# Side-chain swaps in a minibinder against a BrnT family toxin

The target was a bacterial toxin of the BrnT family. Its binding site combined a strand rich in charged residues with a hydrophobic patch formed by the sheet and a helix near the C-terminus.

Target sequence: MEIEFDPAKDATNFAKHGVSLQAANVFDWDTAFEREDDRFDYGEIRIVALGLIGDHVHVLVFTEGSHDDAIRAISLRPAEKHEVRFYYGQV

The starting minibinder, 87 residues long: QKEEKLVIRTLKDLEKAVKEYGGGQIRFALEHLPDKGVPEKDVKKAMRKLEKEGDTKYLLEFLKKYKYELIFKKKSGRKRIKIEKIQ

This is the structural model for those sequences.
Amino acid sequence: MEIEFDPAKDATNFAKHGVSLQAANVFDWDTAFEREDDRFDYGEIRIVALGLIGDHVHVLVFTEGSHDDAIRAISLRPAEKHEVRFYYGQV
Amino acid sequence: QKEEKLVIRTLKDLEKAVKEYGGGQIRFALEHLPDKGVPEKDVKKAMRKLEKEGDTKYLLEFLKKYKYELIFKKKSGRKRIKIEKIQ
């Protein structure tokens, strides 16, 4: 799977969250939870994934990329405490 | 690579989806319903009954009560669940 991103969005994401969108390249898809994000009309399908980068839970928002095996990363941030609890099954 | 879709309309559909996708993926799809105005306690109860009791019937009735449906999608080997409001 190829990870695409807009360099301007990467700069904004890093300024806001302290994480580069490049880190999506090491996101663990096999153990991630995914859902479509329909909270707003984004003009495109956006997907929220909750999963690991290393041993830290992150939230990645992405959409379809330019070709079949690509996604475009939109935002990436460390998970909040309640999201970490969800990831490990502590509801 | 085409996206495969299954809209959940029957208990059999839901039972198959729980077996294939697992309860965690379904819980993740339900988690943001309080942001859409579904009472948080009702969402937590539905998730708990699914996780602890395997109660797919309760989940289906919960979805009908609040007028939501689950749509299971698969693309490029990745599986995800959409929850969508029914008019």

All structures and binding effects here were computed rather than measured, and they may be mistaken.

Initially, the binder's second helix lay against target Phe33, Arg35 and Phe86, while basic residues on its second and third strands paired with target glutamates. Each trial made its swaps on the best design so far, called the parent, and was compared with it.

## Trial 1: F28L and K73N

Model output for F28L with K73N showed greatly impaired binding. In the parent, binder Phe28 sat on the second helix against target Phe33, Glu34, Arg35, Val48, Leu50 and Phe86. Binder Lys73, on the second strand, formed a salt bridge with target Glu36. The variant could not be placed reliably on the target, leaving its contacts unknown, and it was dropped.

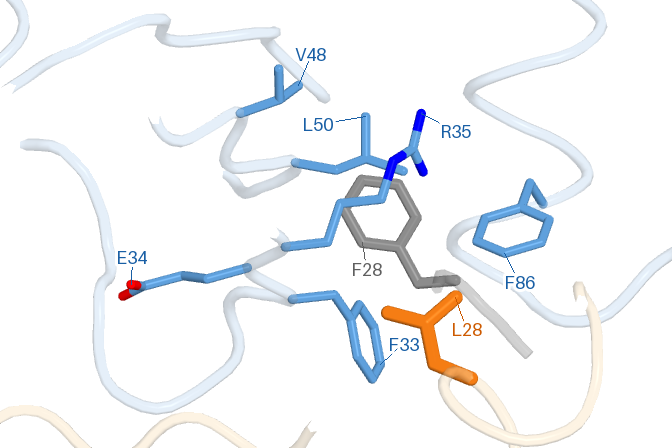
F28L beside target Phe33, Arg35, Val48, Leu50 and Phe86, with the old side chain gray, the new one orange and the target's residues blue. The close-ups each come from a single predicted structure, whose polar contacts are dashed; some don't hold up in repeat predictions, and the text doesn't count them.

## Trial 2: F28A and K73N

Scoring F28A with K73N suggested far poorer binding, again without a trustworthy bound structure. Alanine removed the whole ring, which plausibly left the hydrophobic patch uncovered. This trial and the first both included K73N, however, so neither isolated binder position 28. The start remained the parent.

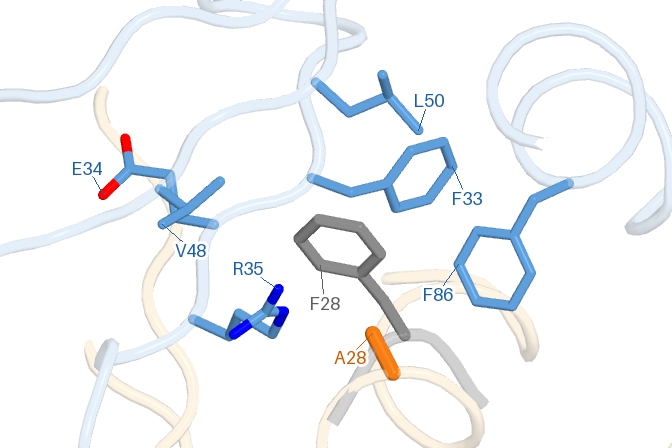
F28A among target Phe33, Arg35, Val48, Leu50 and Phe86.

## Trial 3: Q1A and K73M

With Q1A and K73M in place, the binder was predicted to match the parent, which stayed. Binder position 1 lost a backbone hydrogen bond to target Asp68, and the uncharged Met73 only grazed target Glu36. That salt bridge therefore looked dispensable, pointing toward the missing ring as the likelier problem in trials 1 and 2.

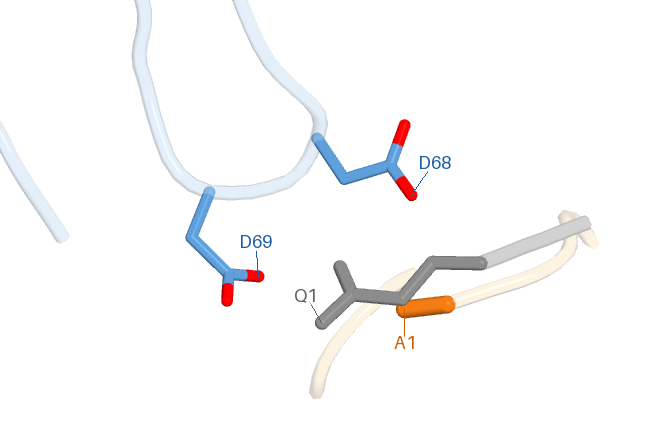
Q1A near target Asp68 and Asp69.

## Trial 4: I26F and S76K

The model returned essentially unaltered binding for I26F with S76K. Binder position 26, on the second helix, made no lasting target contact with either side chain. Lys76, in a binder loop, gained a salt bridge to target Asp69, which serine had only brushed. Such charge pairs often add little because water competes for both partners. Neither swap was kept.

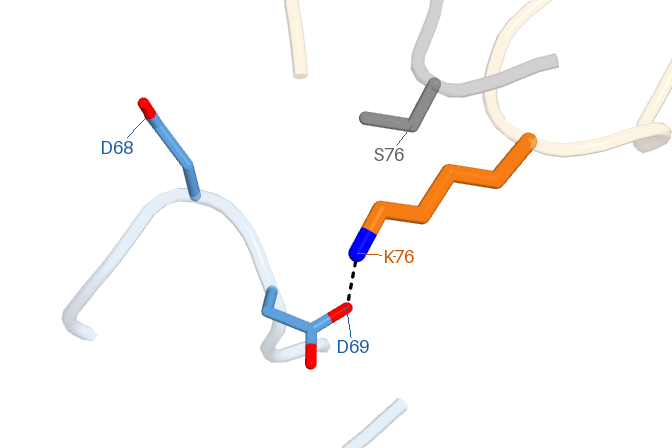
S76K near target Asp68 and Asp69.

## Trial 5: F28Y and H32Y

Scoring F28Y with H32Y predicted better binding, and this variant became the parent. Binder Tyr28 kept the contacts phenylalanine had made. One helical turn along, His32 had simply rested against target Arg35, whereas Tyr32 also hydrogen-bonded to it and reached target Asp37 and Arg39. That wider coverage may explain the gain, although the swaps were not separated.

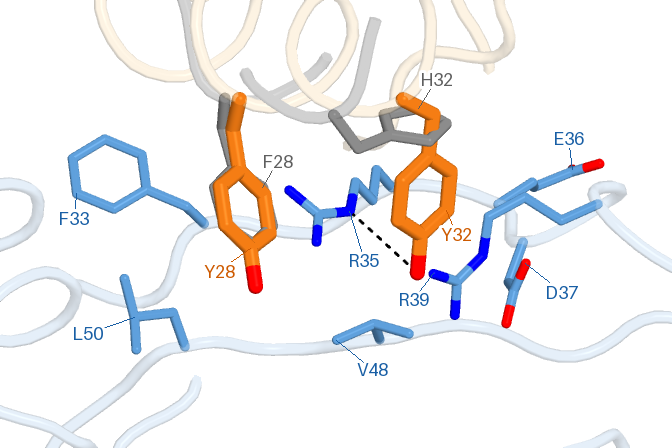
F28Y and H32Y with target Phe33, Arg35, Asp37, Arg39 and Val48.

## Trial 6: Y28W and E51T

With Y28W and E51T, the modelled binder underperformed the parent and was set aside. Binder Trp28 retained the packing and added hydrogen bonds to the backbone of target Phe33 and Val48. Position 51, on the binder's third helix, only skimmed the target before and after. Elsewhere, binder Ile81 gained a backbone hydrogen bond with target Glu34, while binder Gln25 lost its bond to target Ala32. These contacts did not explain the decline.

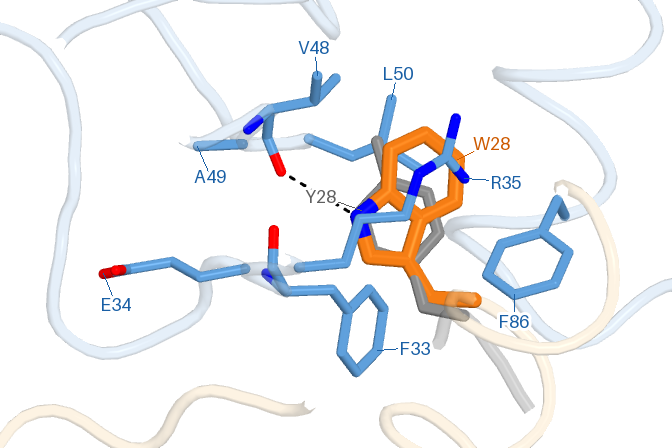
Y28W among target Phe33, Arg35, Val48, Leu50 and Phe86.

## Trial 7: R27L and Y28F

Model output for R27L with Y28F showed greatly improved binding, and both swaps were carried forward. Binder Leu27 lay against target Phe86, as arginine had, and the restored Phe28 covered much the same patch as tyrosine. Binder Met47 also reached Phe86 and binder Glu31 gained a hydrogen bond to target His82, though binder Arg80 lost its salt bridge to target Glu36. A nonpolar leucine plausibly suited the aromatic Phe86 better, but removing the hydroxyl at binder position 28 could also have helped.

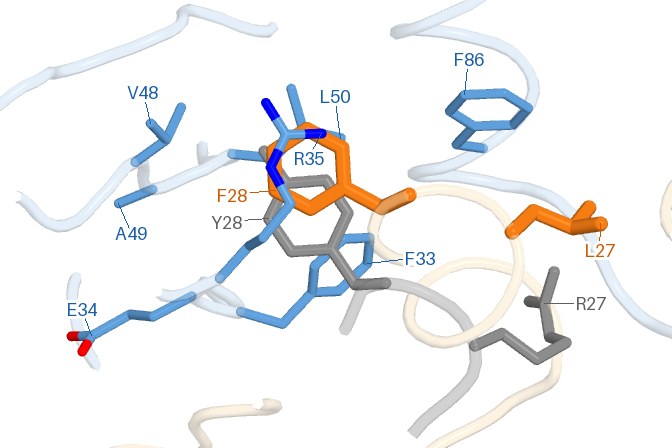
R27L and Y28F with target Phe33, Arg35, Val48, Leu50 and Phe86.

## Trial 8: A29E and I81L

Scoring A29E with I81L gave a prediction of far poorer binding, so the parent stayed. Ile81, on the binder's third strand, had touched target Arg35 and paired backbone to backbone with target Glu34 and Glu36. Leu81 held none of these contacts, while binder Glu29 pressed against Arg35, which alanine had hardly reached. Beta-branched residues favor strands, so leucine may have loosened the pairing, or the larger glutamate may have disturbed the fit.

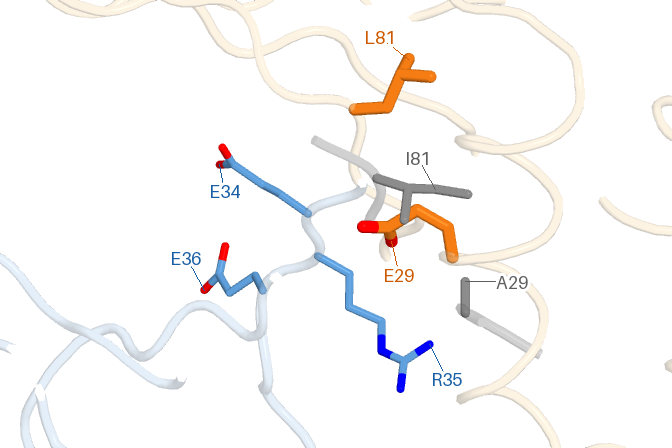
A29E and I81L beside target Glu34, Arg35 and Glu36.

## Trial 9: E31P and Y32T

With E31P and Y32T in place, the binder was predicted to trail the parent and was dropped. Binder Glu31 had formed a salt bridge with target Arg35, hydrogen-bonded to His82 and leaned on Phe86. Proline lost all of this, and its missing amide hydrogen may also have weakened the helix. Binder Thr32 still touched target Arg35 but lacked tyrosine's hydrogen bonds and reach.

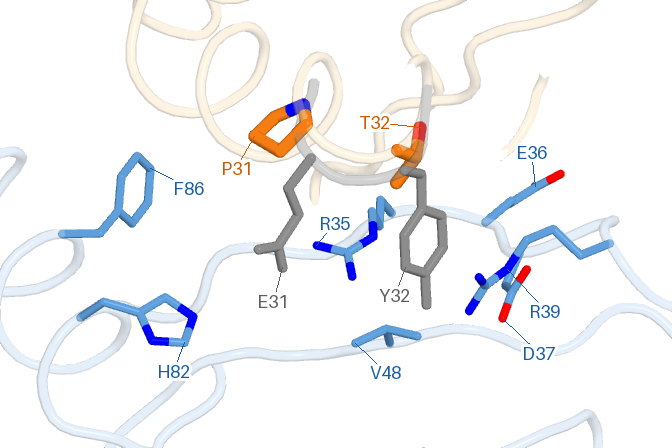
E31P and Y32T with target Arg35, Asp37, Arg39, His82 and Phe86.

## Trial 10: E31F and K36N

The model reported impaired binding for E31F with K36N, and neither was kept. Binder Phe31 packed against target His82, Glu83 and Phe86 but could not pair with the charge of Arg35. Binder Asn36 lost lysine's salt bridge to target Asp38. Binder Phe28 and Tyr32 also lost their hydrogen bonds to Arg35, so the added packing apparently did not repay the polar losses.

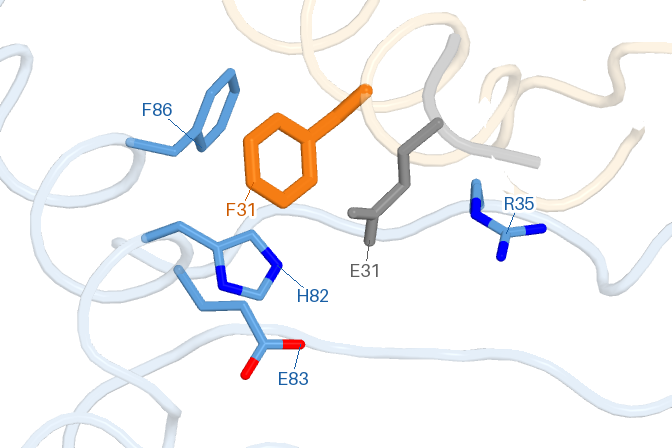
E31F beside target Arg35, His82, Glu83 and Phe86.

## Trial 11: Y32F and I81V

Scoring Y32F with I81V predicted poorer binding, leaving the parent in place. Binder Phe32 kept tyrosine's packing but, without the hydroxyl, lost the hydrogen bonds to target Arg35 and Arg39. Binder Val81 preserved the strand pairing. Elsewhere, binder Glu31 lost its bond to target His82, and binder Met47 left target Phe86. Either small deletion could have shifted the fit.

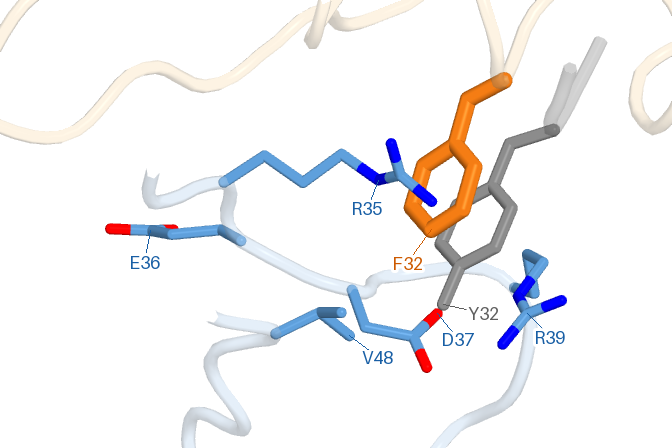
Y32F beside target Arg35, Asp37 and Arg39.

## Trial 12: Y32N and R80V

Carrying Y32N and R80V, the binder fell behind the parent in the model and was discarded. Binder Asn32 hydrogen-bonded to target Arg35 but lost the ring's packing. On the binder's third strand, Arg80 had stretched across target Glu34, Glu36 and Ile47, forming a salt bridge with Glu34. The short, neutral Val80 touched only Glu34 and Arg35, probably a poorer match for this acidic stretch.

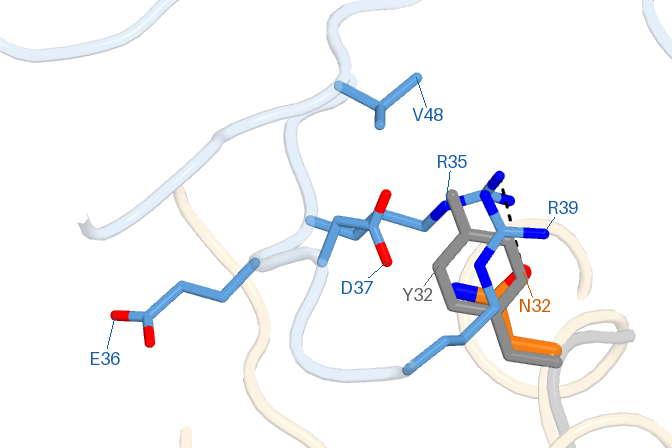
Y32N near target Arg35, Asp37 and Arg39.

## Trial 13: Q25I and Y32T

Model output for Q25I with Y32T showed improved binding, making this the new parent. Ile25, on the binder's second helix, gave up glutamine's hydrogen bond to the backbone of target Glu34 but stayed against Phe33. Binder Thr32 kept only its packing with target Arg35.

A better hydrophobic match to Phe33 may have outweighed the lost polar contacts, although Q25I was never tested alone. The result also made proline the likelier cause of the decline in trial 9.

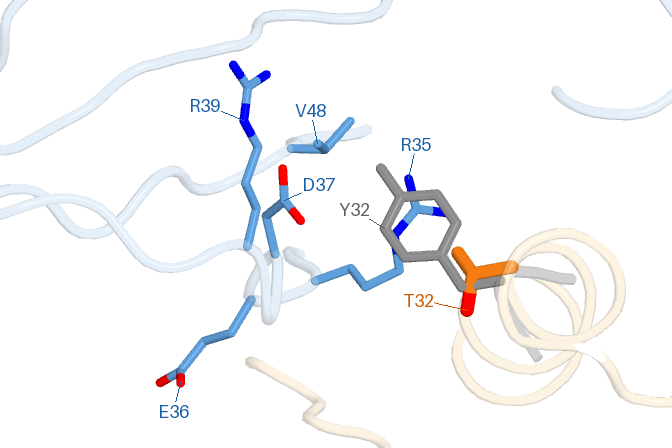
Y32T beside target Arg35, Asp37 and Arg39.

## Trial 14: R80Y and I81V

Scoring R80Y with I81V pointed to poorer predicted binding, so neither was adopted. Binder Tyr80 still lay on target Glu34 and Ile47 but lost the Glu34 salt bridge and the contact with Glu36. Binder Val81 again maintained the strand pairing. Loss of charge at position 80 fitted trial 12 too, but I81V had also appeared in trial 11, so either swap could have contributed.

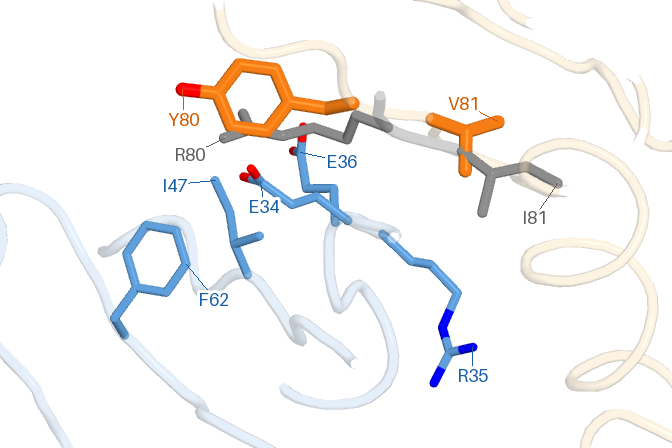
R80Y and I81V with target Glu34, Arg35, Glu36, Ile47 and Phe62.

## Trial 15: G23V and S76K

With G23V and S76K in place, the modelled binder appeared to match the parent, which was retained. Position 23, on the binder's second helix, only brushed the target's C-terminal tail as either glycine or valine. Binder Lys76 gained a salt bridge to target Asp69 and a hydrogen bond to the backbone of Asp68, with no evident benefit.

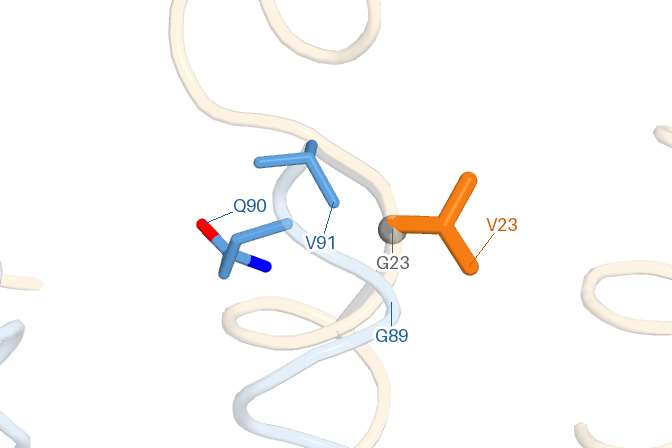
G23V near target Gly89, Gln90 and Val91.

## Trial 16: I8V and G23V

The model gave about the same binding for I8V with G23V, and the parent stayed. Position 8, in a binder loop, had no stable target contact before or after. Binder Val23 just grazed target Gln90, consistent with a tolerant position at the rim.

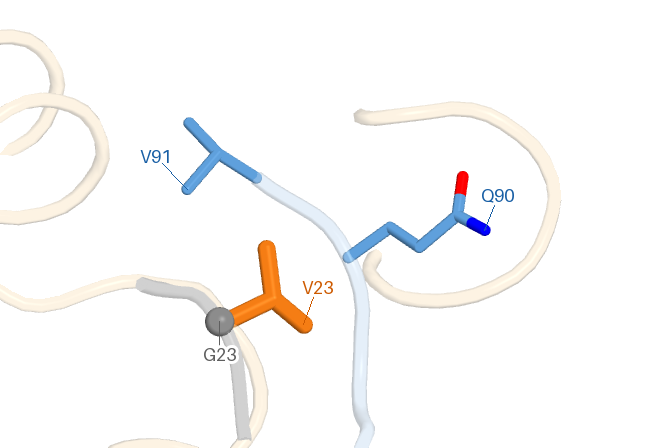
G23V near target Gln90 and Val91.

## Trial 17: G24F and T32Q

Scoring G24F with T32Q predicted poorer binding, and the pair was dropped. Binder Gly24 had lightly touched target Phe33, Phe86 and Gly89, whereas Phe24 packed against Phe86, Gly89 and Gln90. Binder Gln32 contacted target Arg35 as threonine had. The contacts offered no clear cause, though a bulky ring may have crowded the helix's approach.

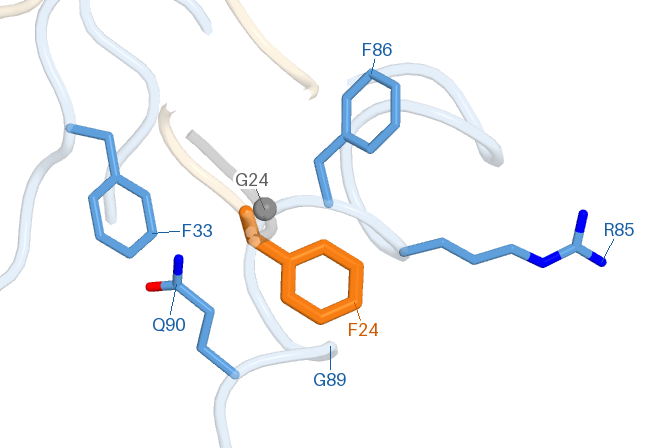
G24F among target Phe33, Arg85, Phe86, Gly89 and Gln90.

## Trial 18: K36G and K82R

With K36G and K82R, the binder was expected to roughly equal the parent, and neither swap was kept. Binder Gly36 lost the salt bridge to target Asp38, and binder Phe28 lost its packing with target Phe33. Arg82, on the binder's third strand, preserved lysine's packing and charge pairing with target Glu36. The Asp38 bridge thus seemed minor, unless arginine compensated for it.

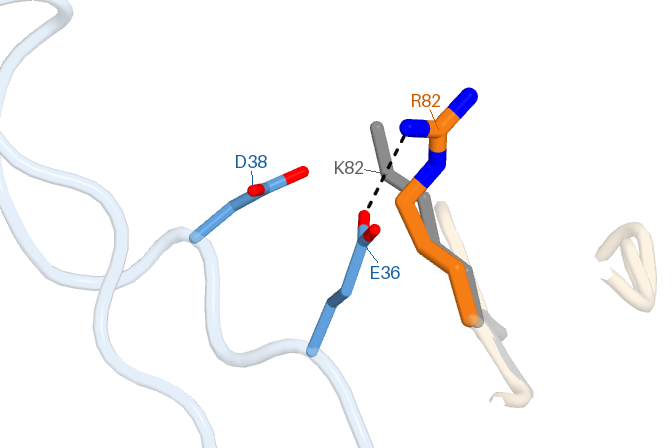
K82R beside target Glu36 and Asp38.

## The final design

The best design overall came from trial 13 and was predicted to bind far better than the start. Its net changes were Q25I, R27L and H32T.

Final sequence: QKEEKLVIRTLKDLEKAVKEYGGGIILFALETLPDKGVPEKDVKKAMRKLEKEGDTKYLLEFLKKYKYELIFKKKSGRKRIKIEKIQ

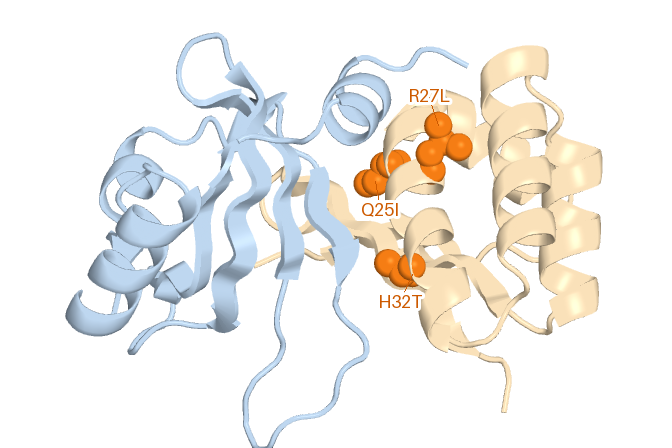
The final complex, with the target pale blue, the binder pale orange and the side chains that differ from the start as orange spheres.

## What this target wants from a binder

The predictions favored a helix with a hydrophobic face: binder Phe28 over target Val48 and Leu50, flanked by binder Ile25 on target Phe33 and binder Leu27 on target Phe86. Beside them, binder Glu31 complemented target Arg35. Binder position 32 was less clear-cut, since tyrosine and threonine each appeared in an improved design.

They also favored a binder strand paired with the backbone of target Glu34 and Glu36, with isoleucine at position 81 and long, basic side chains at 78, 80 and 82. Salt bridges from binder positions 36, 73 and 76 seemed to matter little.

Because the swaps came in pairs, the warnings remained inferences. The predictions argued against shrinking binder Phe28 or enlarging it to tryptophan, replacing Glu31 with proline or phenylalanine, and removing the charge of Arg80. They also disfavored designs with leucine or valine at 81, glutamate at 29 or a bulky ring at 24.